Mutating a nanobody against a bacterial nucleotidyltransferase family protein

Target sequence: MKPAQTRHDVLDRLATNWSAIHARGVDRLGLFGSFARDDAHAHSDVDLLVYFRPDEKTYANLFELSERLKALLGRKVELVTPESVSGELLARILEEVTDIAGPPGTTSATC

Starting nanobody, numbered sequentially along the chain: EVQLVESGGGLVQAGGSLRLSCVASGIIVSRTAFAWYRQPPGNERDWVATIHEQYAGEADSVKGRFTVSRDNAKNTLYLQMNSLEPEDTATYYCWDIIRKIWGQGTLVTVSS

Predicted complex (target, then binder):
């Protein structure tokens, strides 16, 4: 795929491919970092907050998801789970995160 | 209206304990993310703890002494503070991370 260039391009590709992402054990997905702030450049990574369903967070699933998303977005992808970062970093991520289409209730906390 | 109201602050001797409460209205606490911050006199607000779904974490300076939790039936967040030290003296705020709403704060003073 051509490298994603904008926030909207990233969000659209992820939403359109949600079924395949969900099939890799992903319960919810959020975009943060430079693409979420709409200030990405030619070499920016795509930063994603990933929630796995119980028992589906495995090294193999993380690796396969990373490779699939890299191909889908045409960019390096940094995958972060809530437990892999400090509570301070998690708070900062959550302040800027944009949820991608997922199960009902993922976006209800923002209303 | 979404509101956060902290309480439970006060004067306590070093080594003592306090439990701070943050009562939320207009939101369901089990479905969003919250943090506790503190502002020592004359300083910036510092992160203390985060609670998000089943994930909770506390700053290294308070780890093992402070515990963040919630009571979904009372729609309330807590900060249990044990083994208090004078450097814990600050105004403590709860923060709705998603809606970017601060509470009014509750003052904790730890005397030596």
């Amino acid at each position: 795929m051509k490298p994603a260039q904008t926030r909207h391009d990233v969000l659209d590709r992820l939403a359109t491919n949600w079924s395949a992402i969900h099939a890799r054990g992903v319960d919810r997905l959020g975009l943060f970092g430079s693409f979420a702030r709409d200030d990405a450049h030619a070499h920016s990574d795509v930063d994603l907050l990933v929630y796995f369903r119980p028992d589906e967070k495995t090294y193999a699933n993380l690796f396969e998801l990373s490779e699939r998303l890299k191909a889908l977005l045409g960019r390096k992808v940094e995958l972060v789970t809530p437990e892999s970062v400090s509570g301070e970093l998690l708070a900062r991520i959550l302040e800027e995160v944009t949820d991608i289409a997922g199960p009902p209730g993922t976006t209800s906390a923002t209303c | 209206e979404v509101q956060l109201v902290e309480s439970g602050g006060g004067l306590v001797q070093a080594g003592g304990s306090l439990r701070l409460s943050c009562v939320a209205s207009g939101i369901i606490v089990s479905r969003t993310a919250f943090a506790w911050y503190r502002q020592p006199p004359g300083n910036e607000r510092d992160w203390v703890a985060t609670i998000h779904e089943q994930y909770a974490g506390e700053a290294d300076s308070v780890k093992g002494r402070f515990t963040v939790s919630r009571d979904n039936a009372k729609n309330t967040l807590y900060l249990q503070m044990n083994s208090l030290e004078p450097e814990d003296t600050a105004t403590y705020y709860c923060w709705d991370i998603i809606r970017k709403i601060w509470g009014q704060g509750t003052l904790v003073t730890v005397s030596s």

Nothing here was measured: every structure and effect on binding comes from a structure prediction model.

Step 1. With the starting nanobody as the template, what does Y55E in CDR2 do?

Prediction: The mutant is far less likely to bind, by the model. The binder's Tyr55 rests against the target's Tyr51, Pro82 and Glu83, whereas with glutamate no reliable complex emerges. Losing the ring and putting a negative charge near Glu83 may both hurt.

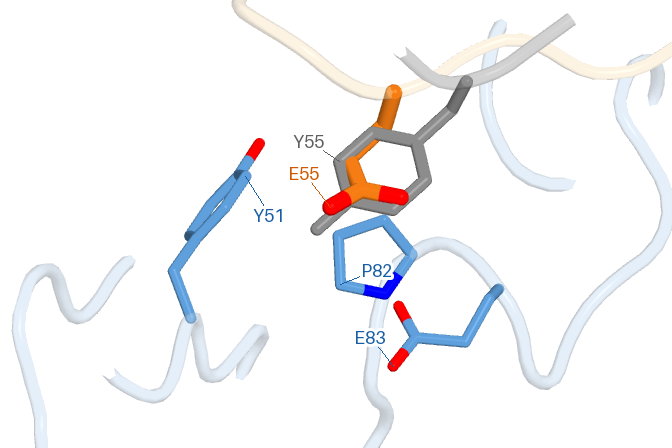
Y55E beside target Tyr51, Pro82 and Glu83, with the old side chain gray, the new one orange and target residues blue. Throughout, dashed lines are the polar contacts of just the one model drawn; the text goes by what most predictions agree on, which may be fewer bonds.

Step 2. How does E53L/I98L, spanning CDR2 and CDR3, fare?

Prediction: Binding becomes much less likely. In the template, Glu53 forms a salt bridge with target Arg28, and Ile98 leans on target Thr110. Leucine cannot make that bridge, a plausible cause of the uncertain pose, but neither mutation is tested alone.

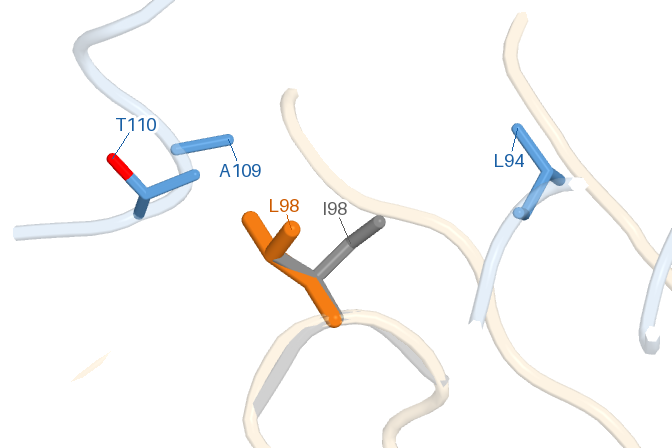
I98L, overlaid on the template's pose, with target Leu94, Ala109 and Thr110.

Step 3. What follows from H52F in CDR2?

Prediction: The model finds binding far less likely. The binder's His52 hydrogen-bonds to target Tyr51 and lies against both it and Leu94. Phenylalanine keeps a ring but lacks the nitrogens for that bond, which may explain why the nanobody has no dependable placement.

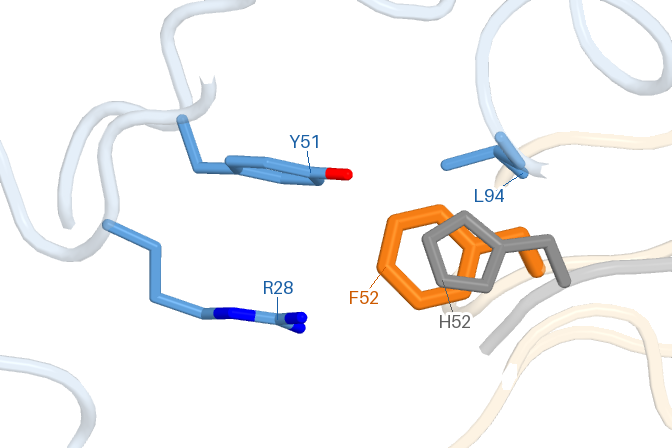
H52F with target Arg28, Tyr51 and Leu94.

Step 4. What about Y55R?

Prediction: This mutant is also much less likely to bind, and its pose is unresolved. Arginine could in principle pair with target Glu83, yet neither charge substitutes for tyrosine. The patch formed with target Tyr51 and Pro82 seems to prefer an aromatic face.

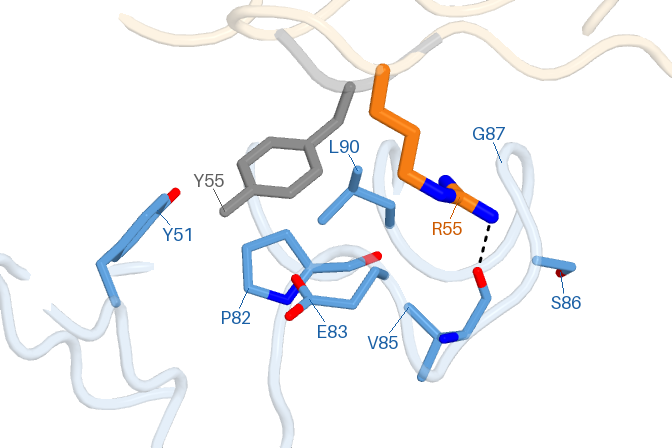
Y55R near target Tyr51, Pro82 and Glu83.

Step 5. What is the effect of I97T/I98V in CDR3?

Prediction: The modelled likelihood of binding drops sharply, leaving no trustworthy pose. The binder's Ile97 sits on Ala91, Leu94 and Glu95 of a target helix, while Ile98 meets Thr110. Both replacements are smaller and threonine is polar, so hydrophobic contact is probably lost, though the two effects cannot be separated.

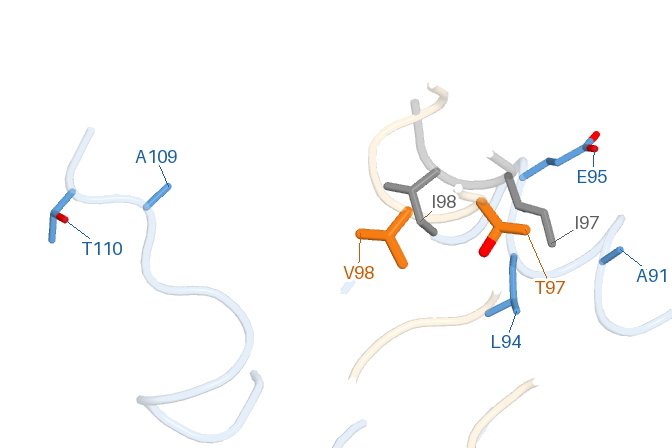
I97T/I98V with target Ala91, Leu94, Glu95, Ala109 and Thr110.

Step 6. What happens with G57K/I98P, in CDR2 and CDR3?

Prediction: The nanobody is more likely to bind, and this mutant becomes the template. Gly57 had no consistent contact. Lys57 lies along target Gly87 and Leu90 and hydrogen-bonds to the backbone of Pro82, Glu83 and Val85, where a helical turn runs into a loop. A lysine's positive tip suits backbone carbonyl oxygens, and its long stem can cover nonpolar surface.

Pro98 only grazes target Leu94, where Ile98 had rested on Thr110, and the pose shifts. The lysine is the more obvious explanation for the gain, but the proline may contribute by stiffening CDR3.

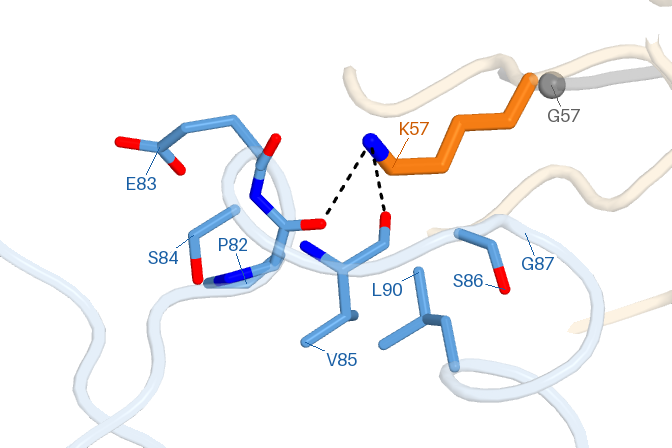
G57K with target Pro82, Glu83, Val85, Gly87 and Leu90.

Step 7. How does the template respond to A33V/W95Y, in CDR1 and CDR3?

Prediction: It becomes far less likely to bind, with no settled pose. The binder's Ala33 just brushes target Leu94, and its Trp95 hydrogen-bonds to target Glu95. Tyrosine would present its donor at a different spot, and valine might crowd the interface; either could be responsible.

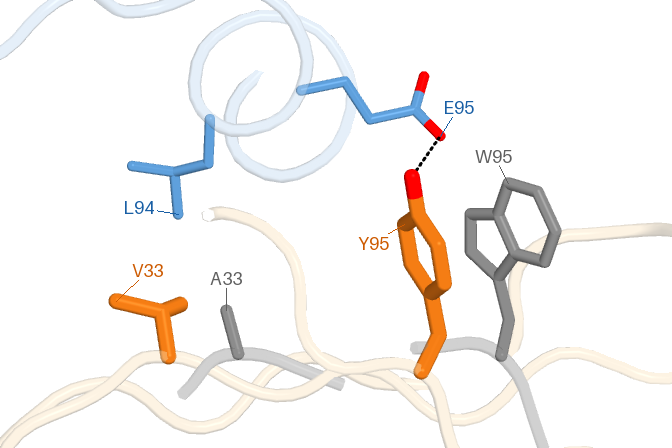
A33V/W95Y with target Leu94 and Glu95.

Step 8. What does I97F do?

Prediction: Binding is much less likely, by the model, which cannot place the mutant reliably. Phenylalanine is hydrophobic like isoleucine, but its broad, rigid ring may not fit the spot over target Ala91, Leu94 and Glu95.

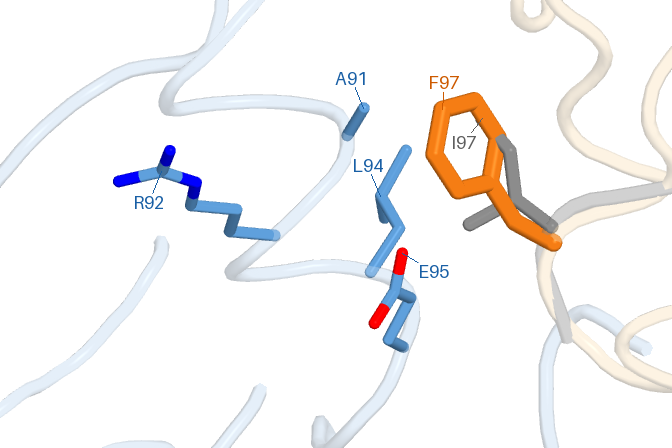
I97F, overlaid on the template's pose, with target Ala91, Arg92, Leu94 and Glu95.

Step 9. How does T50M in CDR2 compare?

Prediction: The mutant is about as likely to bind as the template, which keeps Thr50. Threonine touches target Gly87 and hydrogen-bonds to its backbone. Methionine gives up the bond but stays on Gly87 and reaches Leu90, so the extra nonpolar contact may offset the loss.

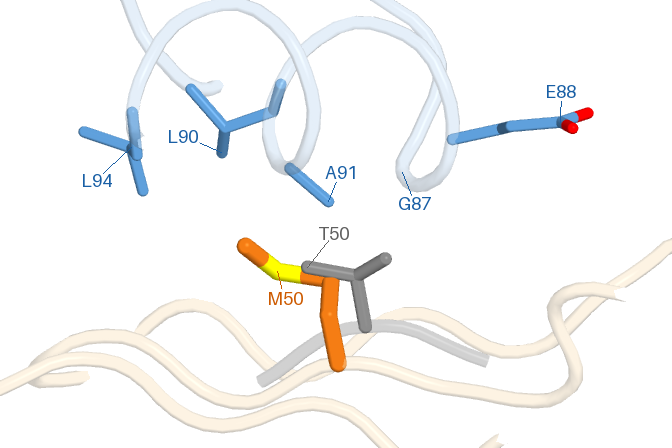
T50M near target Gly87 and Leu90.

Step 10. What comes of Y55N/I97L?

Prediction: The chance of binding falls steeply, and the pose is uncertain. In this template Tyr55 rests only on target Pro82, while Ile97 still covers Ala91, Leu94 and Glu95. Asparagine removes a ring and leucine moves a branch point; this pair alone cannot show which matters.

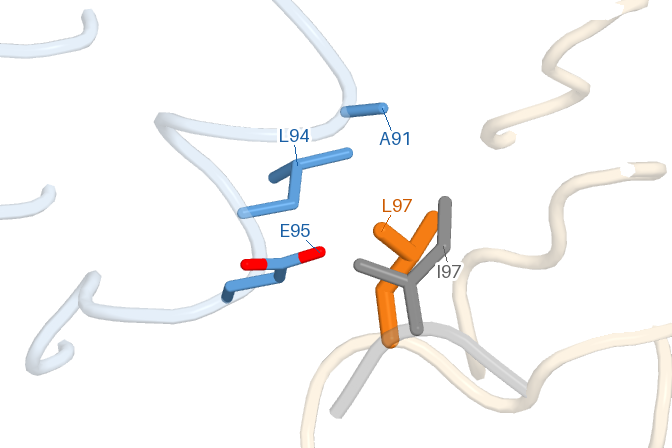
I97L with target Ala91, Leu94 and Glu95.

Step 11. What about T50Y?

Prediction: The model rates binding far less likely and finds no convincing pose. Thr50's bond to target Gly87 is probably not the main issue, since methionine manages without it. More likely, a rigid ring is too bulky this close to the target's backbone.

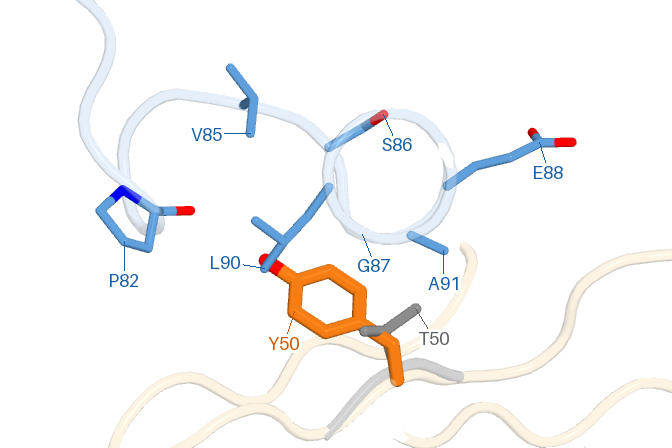
T50Y, overlaid on the template's pose, near target Gly87, Glu88, Leu90 and Ala91.

Step 12. What does I97L do on its own?

Prediction: The mutant is much less likely to bind, again without a reliable pose. Leucine matches isoleucine in size, which suggests that shape matters against target Ala91, Leu94 and Glu95. This mutation could account for step 10 by itself, leaving the effect of Y55N unknown.

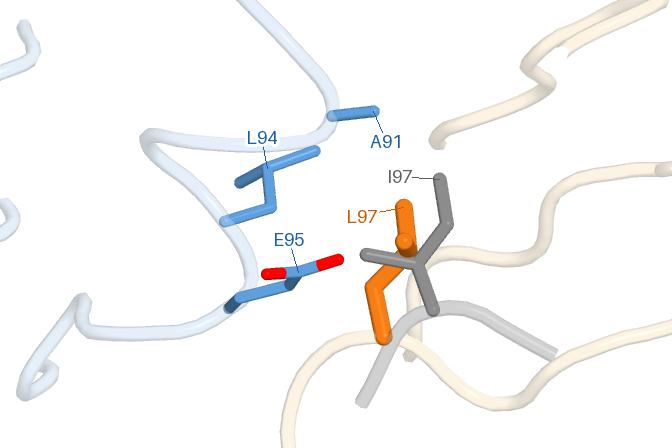
I97L alone, with target Ala91, Leu94 and Glu95.

Step 13. And I97V?

Prediction: Here too, binding is far less likely and the placement doubtful. Valine branches as isoleucine does but is one carbon shorter. The target helix at Ala91, Leu94 and Glu95 appears to need both isoleucine's branching and its reach.

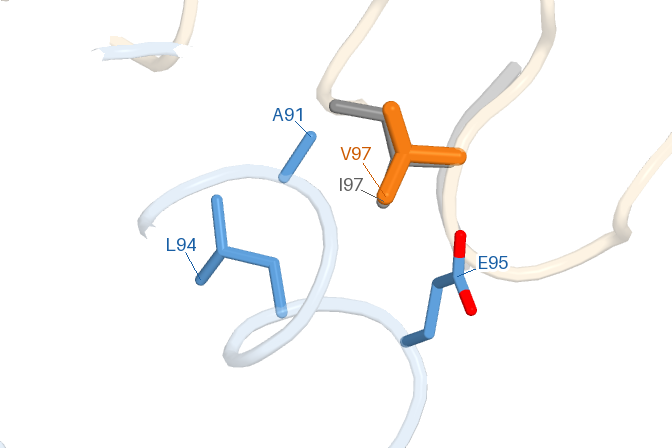
I97V with target Ala91, Leu94 and Glu95.

Step 14. What is the result of A33S/H52M?

Prediction: The double mutant is much less likely to bind, and no clear pose is found. Serine adds polarity where Ala33 skims target Leu94. Methionine might preserve His52's contact with Leu94, but not its hydrogen bond to target Tyr51. That fits step 3, although A33S may share the blame.

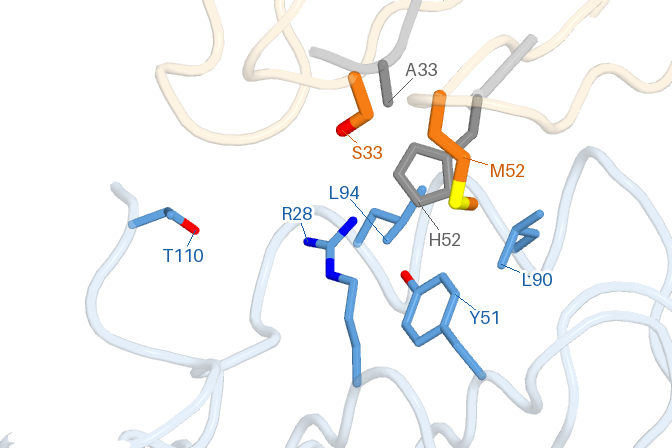
A33S/H52M near target Tyr51, Leu90 and Leu94.

Step 15. What does Y55W do?

Prediction: Binding is more likely, by the model, and Trp55 joins the template. Where Tyr55 reached only target Pro82, tryptophan spans Tyr51, Pro82 and Glu83 and hydrogen-bonds to Glu83. The wider ring plausibly covers more of this patch, in keeping with the poor showing of glutamate and arginine.

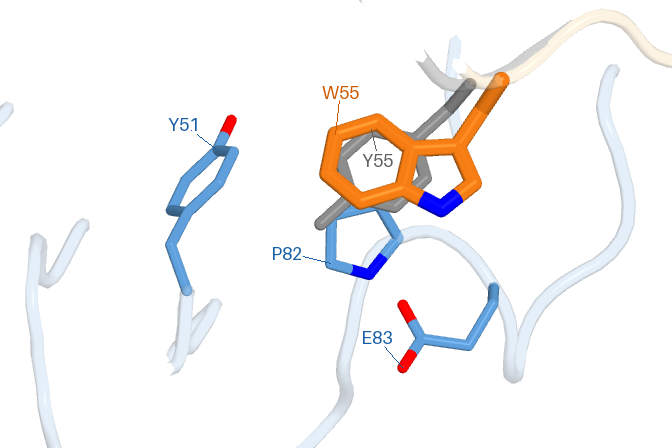
Y55W with target Tyr51, Pro82 and Glu83.

Step 16. How does R99N in CDR3 fare?

Prediction: This mutant is more likely to bind and becomes the template. In the starting design Arg99 hydrogen-bonded to the backbone of target Ala109 and Cys111, but by now it has no lasting target contact, and neither does Asn99. The contacts do not explain the gain.

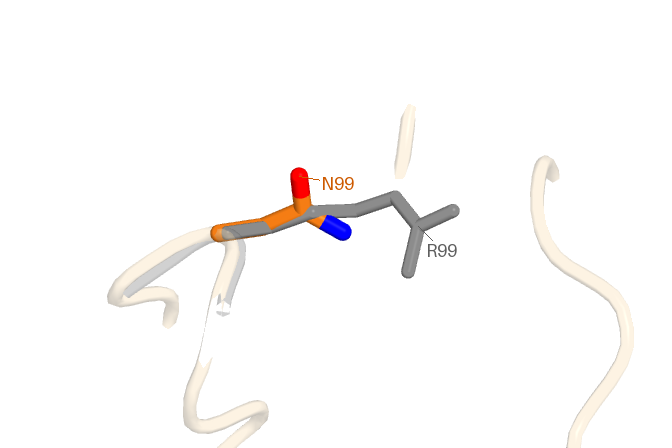
R99N, with no target residue close enough to be drawn.

The best design overall carries G57K/I98P, Y55W and R99N. By the model it is far more likely to bind than the starting nanobody, though confidence in its interface is moderate.

Final sequence: EVQLVESGGGLVQAGGSLRLSCVASGIIVSRTAFAWYRQPPGNERDWVATIHEQWAKEADSVKGRFTVSRDNAKNTLYLQMNSLEPEDTATYYCWDIPNKIWGQGTLVTVSS

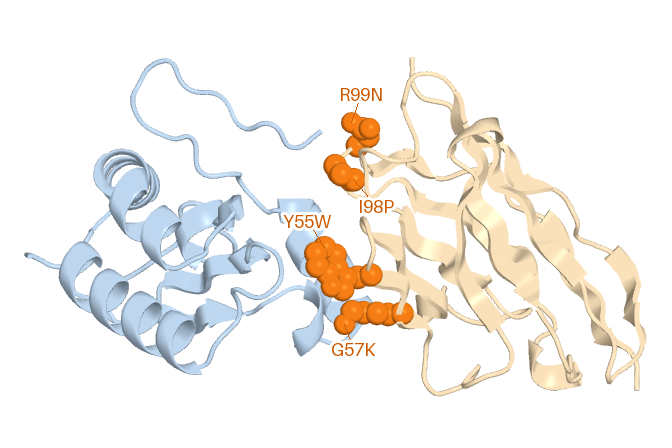
The final complex, with the target pale blue, the binder pale orange and the side chains that differ from the start as orange spheres.

For this target, the predictions favor a large aromatic at binder position 55, over target Tyr51, Pro82 and Glu83. Trp55's hydrogen bond to Glu83 is absent from the final model, so its packing is the steadier feature. They favor lysine at 57, tested only together with Pro98, to reach the target backbone at Pro82, Glu83 and Val85. Position 97 wants isoleucine against target Ala91, Leu94 and Glu95, and 52 appears to need histidine's hydrogen bond to target Tyr51. Position 50 takes threonine or methionine beside target Gly87, and asparagine is preferred to arginine at 99.

The modelled interface also rests on binder Glu53 pairing with target Arg28, binder Trp95 and Lys100 bonding to target Glu95, and framework Trp47 lying on target Gly87 and Glu88, though none was mutated alone. The predictions argue against charge at 55, a bulky ring at 50, a purely nonpolar side chain at 52, and even conservative substitutions at 97.